A minibinder against 8-oxo-dGTP diphosphatase from Hyphomicrobiales

A histidine stands on a helix of this 8-oxo-dGTP diphosphatase, offering a ring that can both form hydrogen bonds and rest against nonpolar side chains. Nearby lie an exposed strand edge and several loops. The structures and binding outcomes described here come from computational prediction, with nothing measured.

Target sequence: MKSDRRNLAEPSLAAGGVVLRSGAAPHVAIVRLRKRNQWVLPKGKLDAGETPRQAAEREVLEETGHRVMVHEFIGTLAYNTGGRSKVVHFWRMEATDEPTLPLMDDVKEVAWLPLEVAVERLSRGYEQAFLSHVGPLALQAATDAVSDREGPRREPPAPPPPAPPPVTAVQRFWRWLGGG

Starting binder, 70 residues: MSEEKKEMAREYALEIVRQFLGDPDKTEILAIEEKVVNGEEFVVVYYRNENGNQFIVMRWEDVEEFNEKQ

Folding the sequences together gives this model.
């Protein structure tokens, strides 16, 4: 097999959260990175042995300092950088009121903002587009969950495909994609 | 959204599926919507596969780049 090896040798799969803080007017988390002083959605690459959902939970804890309840899968963002396609899976999450960890060195601060303000503050257009698209769905889902003990509920998209293992296990990733 | 742009977006979305998400032959494109944020164009592609209904948000710039290399 000698097709485009960039995607096989260096998979760029990450996971993160659309994180809501409880309350009458839920606020969305975004984080400011020290490098380049950019506002981004909390996300990161998978560690060895993690599912994308597990990575999303860990990355949000690390980057915001808040433990979260991870709810449904909410969407996928794809974009190119450096000649490589990147894919990020996001879950809707509910953060606790109190942080339990200090911020990581590479995170300058966390902001909890109304959806529209968070979208405007994000430094990257593709994250603005993603959050503007999924944010209303996340807010609606959080509202429905508060009032919905026995009633109908909105079904999220199906769970994302299983995460490939770390980069060092590229062959398992290849088989998962059906690269026969 | 023009039919030409939809066709370009469809082709790119199926390539993303092939690289990251599954089997493009088992993937059904349900709808394609454009979105503009701060003057930049994005595309939302809705699709169905063995994992159910899903969507991808993509940059139009990336769709164009892919199709220019065809």
């Amino acid at each position: 097999m000698k097709s485009d090896r960039r995607n096989l040798a260096e998979p760029s799969l990450a996971a993160g959260g659309v994180v809501l803080r409880s309350g009458a007017a839920p606020h969305v988390a975004i984080v400011r990175l020290r490098k380049r002083n950019q506002w981004v959605l909390p996300k990161g690459k998978l560690d060895a042995g993690e599912t994308p959902r597990q990575a999303a939970e860990r990355e949000v804890l690390e980057e915001t300092g808040h433990r979260v309840m991870v709810h449904e899968f909410i969407g996928t963002l794809a974009y190119n950088t450096g000649g490589r396609s990147k894919v990020v899976h996001f879950w809707r999450m509910e953060a606790t009121d109190e942080p339990t960890l200090p911020l990581m060195d590479d995170v300058k601060e966390v902001a909890w903002l109304p959806l529209e303000v968070a979208v405007e503050r994000l430094s990257r257009g593709y994250e603005q587009a993603f959050l503007s698209h999924v944010g209303p769905l996340a807010l609606q889902a959080a509202t429905d969950a508060v009032s919905d003990r026995e009633g109908p509920r909105r079904e999220p998209p199906a769970p994302p495909p299983p995460a490939p293992p770390p980069v060092t296990a590229v062959q398992r990733f290849w088989r998962w994609l059906g690269g026969g | 959204m023009s039919e030409e742009k939809k066709e370009m977006a469809r082709e790119y979305a199926l390539e993303i599926v092939r690289q990251f998400l599954g089997d493009p032959d088992k993937t059904e494109i349900l709808a394609i919507e454009e979105k503009v944020v701060n003057g930049e164009e994005f595309v939302v592609v809705y699709y169905r596969n063995e994992n159910g209904n899903q969507f991808i948000v993509m940059r139009w710039e990336d769709v164009e780049e892919f199709n220019e290399k065809q």

The binder's third strand pairs with the target backbone at T76 and A78, while its sheet covers the target's A129, F130 and histidine H133. Each mutant is compared with the baseline, the best design so far. Replacements are always in the binder.

In L21I+I56E, the original leucine grazes target V87 and H89, and the isoleucine grazes T76 and A78. Predicted binding is reduced. The pose shifts, with I21 against H89 and E56 against T76. Putting a charge beside the paired strands may be costly, but either replacement could be responsible.

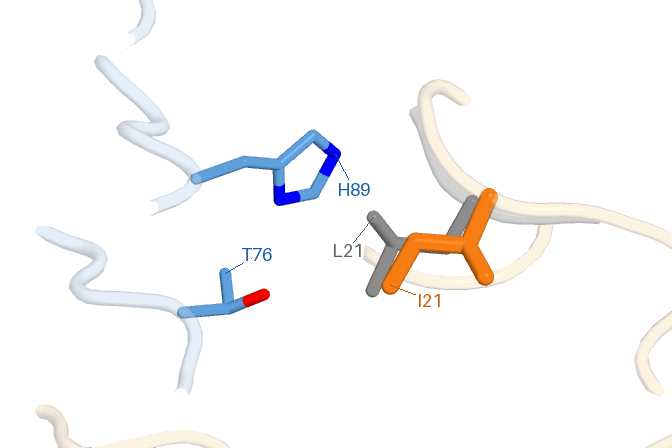
L21I near target T76 and H89, with the old binder overlaid on the new pose; old side chains are gray, new ones orange and target residues blue. Dashes in these pictures mark polar contacts in a single prediction; the text goes by what most predictions agree on, which may be fewer bonds.

V44A shortens a second-strand valine that lies against target H133. The modelled interaction gets much weaker. Alanine still reaches the histidine, but the binder moves and its Y46 loses a hydrogen bond to that ring. The valine's bulk probably helps hold this arrangement together.

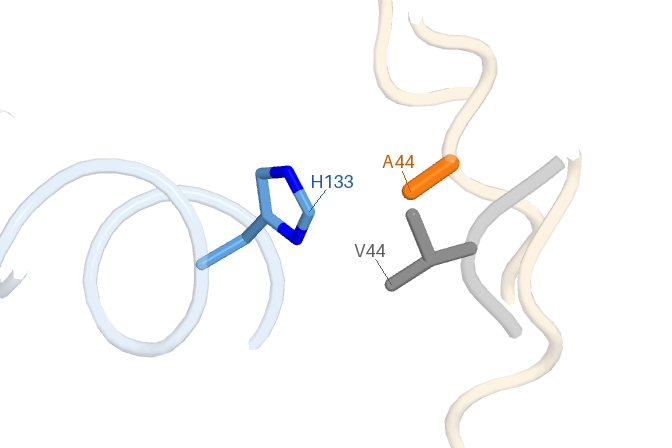
V44A beside target H133.

Y46S+M58D replaces that hydrogen-bonding tyrosine and a methionine in light contact with target A78. This mutant is a far poorer predicted binder. Serine scarcely reaches H133, aspartate meets Y79, and the shifted binder loses the backbone hydrogen bond from its V57 to target T76. Both lost bonds plausibly matter, though the replacements cannot be judged separately.

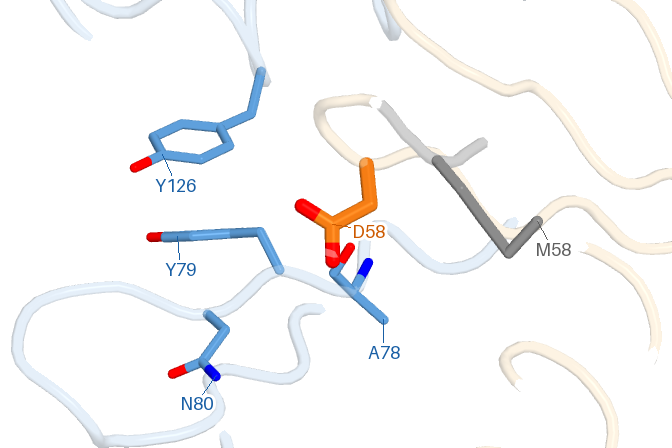
M58D among target A78, Y79, N80 and Y126.

Y46W exchanges the same tyrosine, the partner of target H133, for a larger aromatic residue. Predicted binding is weaker. Tryptophan rests on the histidine in a shifted pose without hydrogen bonding to it, suggesting that ring contact cannot substitute for a well-placed hydroxyl.

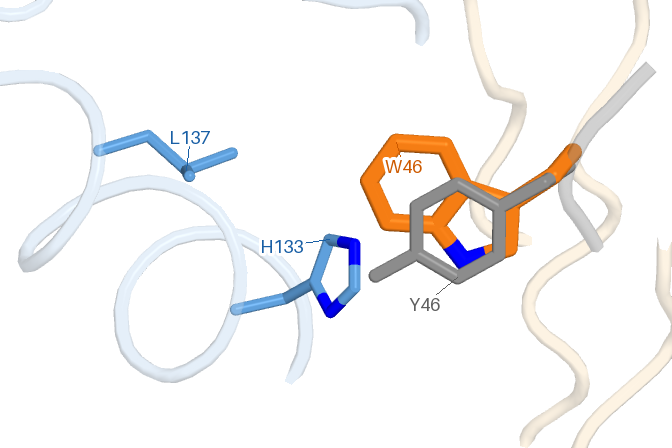
Y46W with target H133 and L137.

Y12I+G52M alters a first-helix tyrosine that hydrogen bonds to target N80, and a loop glycine with no lasting target contact. The pair is computed to be strongly unfavorable. The mutant cannot be placed reliably, so its contacts offer no explanation. Losing the tyrosine's bond or the glycine's backbone freedom could be the cause.

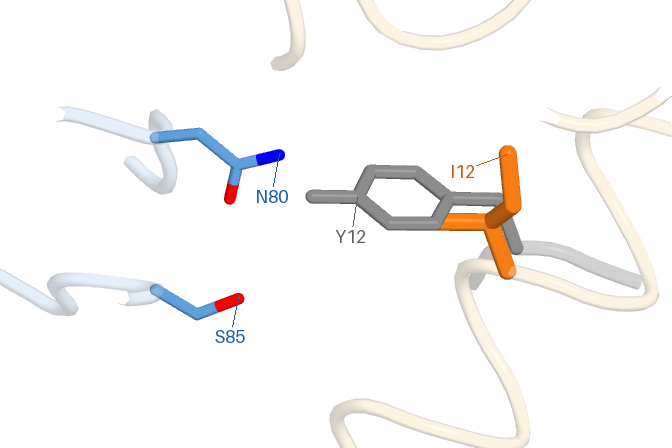
Y12I overlaid on the earlier design's pose, near target N80 and S85.

K35L replaces a first-strand lysine lying across target A129 and H133. The modelled interaction gets stronger, and this mutant becomes the baseline. The pose adjusts, with leucine against A129. The lysine had no salt bridge to the target, so a nonpolar side chain probably covers this small hydrophobic patch without the cost of shielding a charge from water.

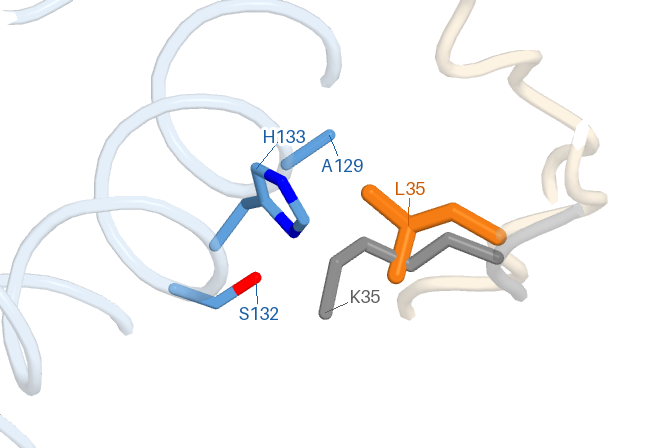
K35L with target A129, S132 and H133.

In F20Y+N49H, the phenylalanine sits among target P11, S12, S85 and V87, while the loop asparagine has no persistent target partner. Predicted binding is reduced. In the shifted complex, tyrosine touches P11, L13 and V87 and hydrogen bonds to the S85 backbone, and H49 remains free of the target. The hydroxyl may fit awkwardly in these largely nonpolar surroundings, although an effect of H49 is not excluded.

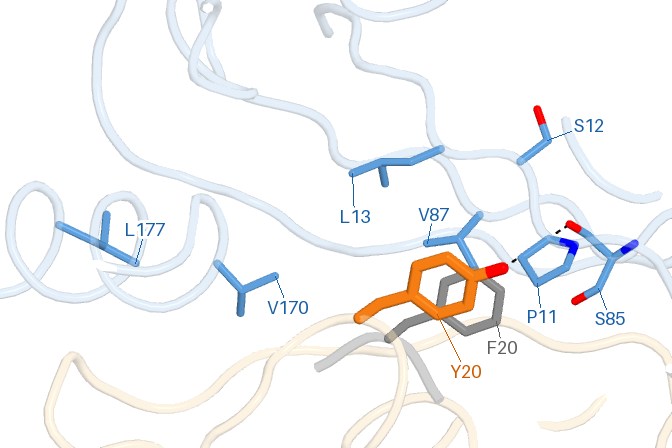
F20Y with target residues including P11, S12, L13, S85 and V87.

Y12S+F55T removes the tyrosine bonded to target N80 and a third-strand phenylalanine that contacts I74, G75, H133 and V134 and pairs with the T76 backbone. Predicted binding is much weaker. The binder adopts a different pose, in which serine has no stable contact and threonine keeps the strand pairing while touching F130 and V134. Both mutants lacking Y12 fare badly, hinting that it matters, but each carries a second replacement.

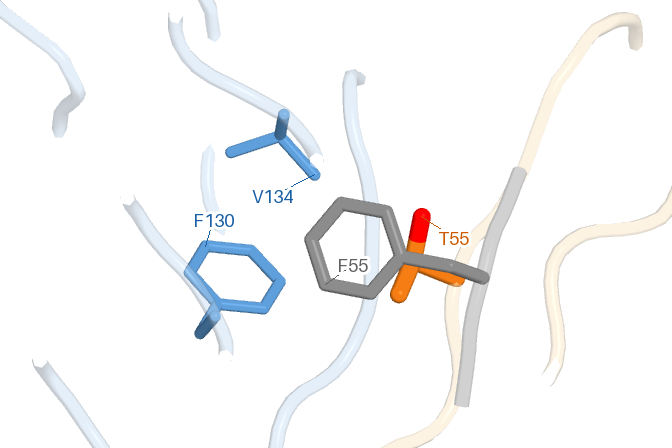
F55T near target F130 and V134, with the old binder overlaid on the new pose.

E33K+V57I changes a glutamate with no regular target contact and a valine that lies on target L77 and F130 while its backbone pairs with T76 and A78. The result is a better predicted binder, and both replacements are carried forward. Isoleucine keeps those contacts and also reaches H133, whereas lysine only brushes L177. As the pose shifts, binder L21 meets target H89 and the backbone of binder F66 bonds to target R6. Fuller packing by a residue still suited to a strand is a plausible reason, but the charge reversal may contribute.

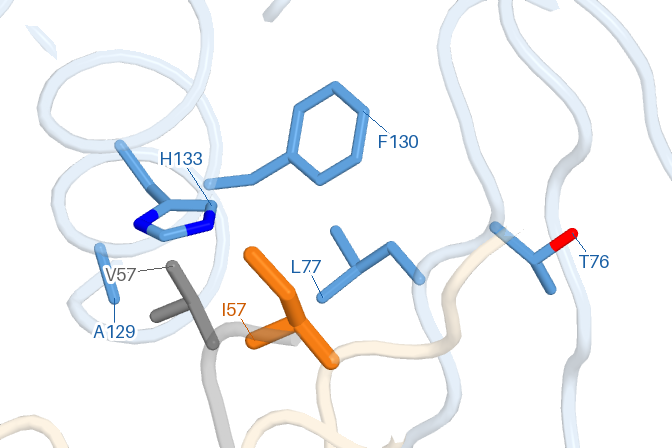
V57I among target T76, L77, A129, F130 and H133.

Y46L replaces the tyrosine that, in this baseline, touches target F173 and L177 as well as bonding to H133. The replacement is computed to be unfavorable. Leucine contacts F173 and W174 but cannot make the hydrogen bond, and binder V37 parts from target Q128. Serine, tryptophan and leucine all forfeit the bond to H133, which makes its loss the likeliest common cause.

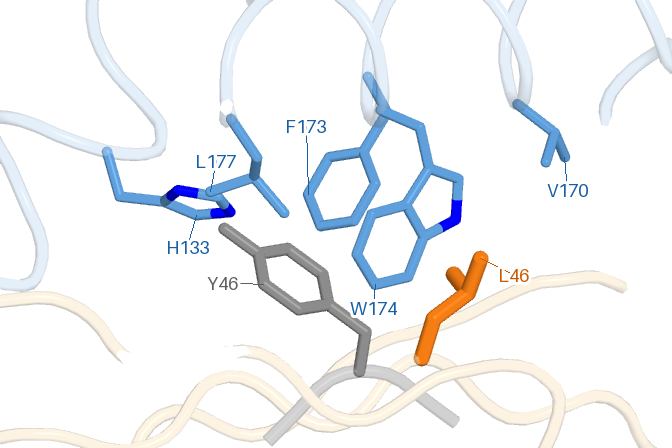
Y46L with target H133, V170, F173, W174 and L177.

Q19W puts a large ring in place of a first-helix glutamine resting on target L8. Predicted binding is essentially unchanged, and the baseline stays. Tryptophan meets P11 and S85, while binder Y12 gains a bond to S85 and binder I16 reaches V87. However, binder Y12, E15 and I16 all leave L8, so gains and losses appear to cancel.

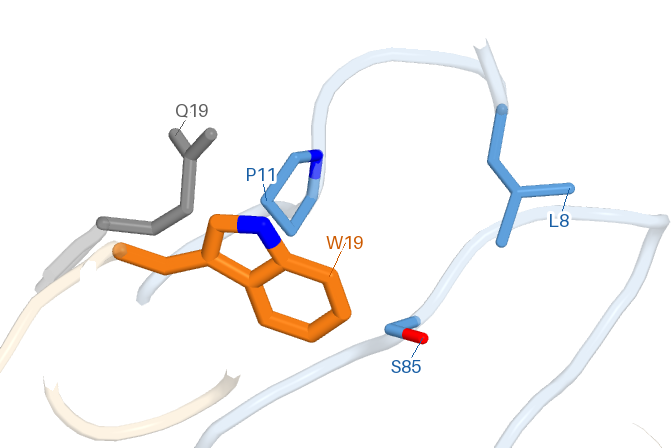
Q19W near target L8, P11 and S85.

D62W replaces a second-helix aspartate that touches target Y79 and hydrogen bonds to both the backbone and side chain of N80. The modelled interaction gets far weaker. Tryptophan lies against both residues but makes neither bond, and the binder's first helix loses contacts with target N7 and L8. A compact carboxylate seems to anchor the target loop in a way that bulk cannot.

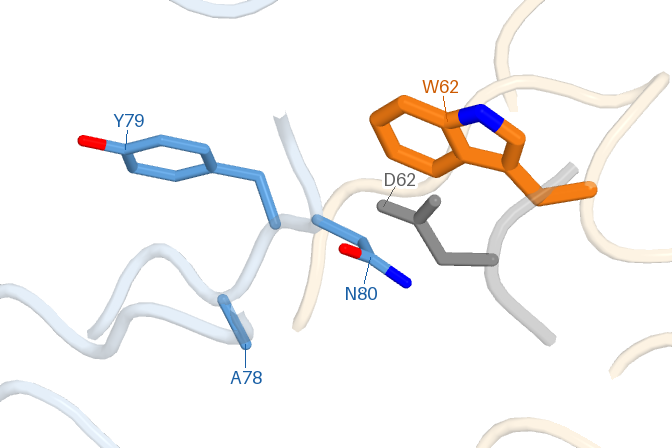
D62W beside target A78, Y79 and N80.

Q54S+F55L shrinks a glutamine lying on target F73 and the phenylalanine that now spans I74, G75, F130, H133 and V134. Predicted binding is improved, making this the new baseline. Serine stays against F73 and adds a hydrogen bond to the I74 backbone, while leucine retains V134 and the pairing with T76. In the binder's first helix, I16 reaches target V87, L21 reaches F73, and the F20 backbone bonds to H89, though binder V37 loses Q128. Smaller side chains may let the binder seat better, with leucine keeping a hydrophobic character that the earlier threonine lacks. Neither replacement can be credited alone.

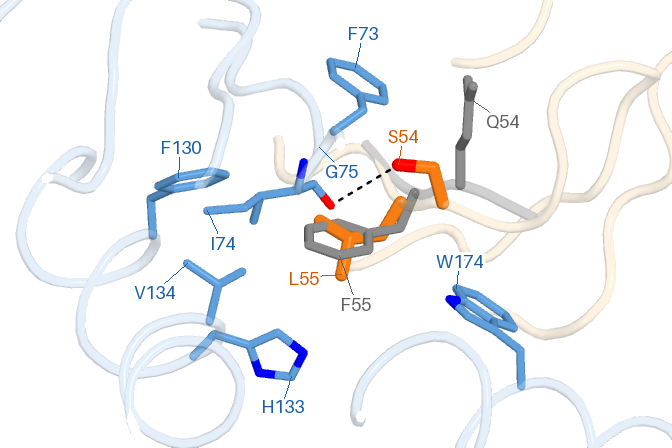
Q54S+F55L with target F73, I74, G75, F130, H133, V134 and W174.

E11D shortens a first-helix glutamate that forms a salt bridge with target R6. Predicted binding stays about level, and the glutamate is kept. Aspartate makes no lasting target contact, so the bridge, probably exposed to water, seems to contribute little.

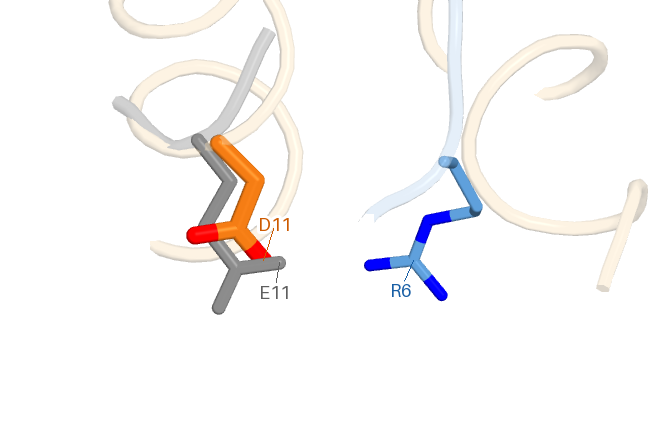
E11D near target R6.

K69I replaces a lysine near the binder's C-terminus that only skims target R6. The modelled interaction is about as strong as before, and the replacement is not retained. Isoleucine has no consistent target partner, as fits a position at the margin of the site.

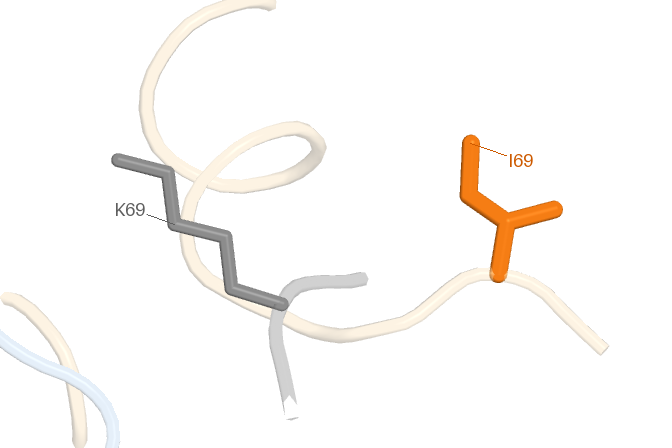
K69I with the old binder overlaid on the new pose and no target residue close enough to be drawn.

The best design overall carries E33K+K35L+Q54S+F55L+V57I. It is a far better predicted binder than the starting design, and its interface is modelled with confidence.

Final binder: MSEEKKEMAREYALEIVRQFLGDPDKTEILAIKELVVNGEEFVVVYYRNENGNSLIIMRWEDVEEFNEKQ

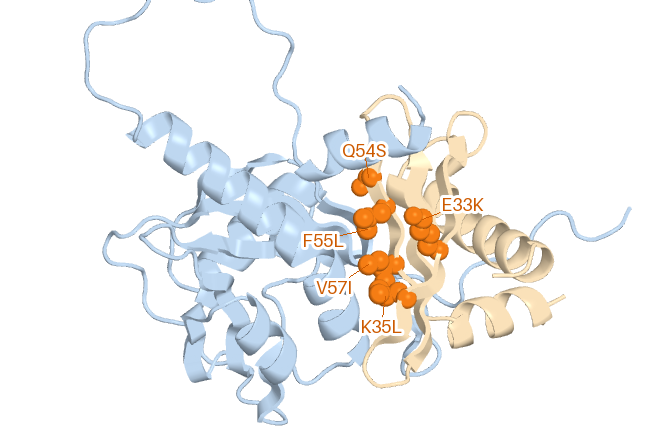
The final complex, with the target pale blue, the binder pale orange and side chains that differ from the start as orange spheres.

The predictions favor a binder strand paired with target T76 and A78, with medium-sized hydrophobic side chains covering the adjoining helix. These are leucine at binder position 35 against A129 and valine at 44 against H133, together with leucine at 55 and isoleucine at 57, whose support comes from paired replacements. The favored polar groups are precisely placed: tyrosine at 46 for target H133, aspartate at 62 for N80 and, less certainly, serine at 54 for the I74 backbone. Binder Y12 and F20 appear worth keeping against the target's N-terminal region, while positions 11, 19 and 69 tolerate the changes tried. The predictions argue against shrinking position 44, trading the hydrogen bonds at 46 or 62 for nonpolar contact and, more tentatively, placing acidic residues at 56 or 58 along the paired strand.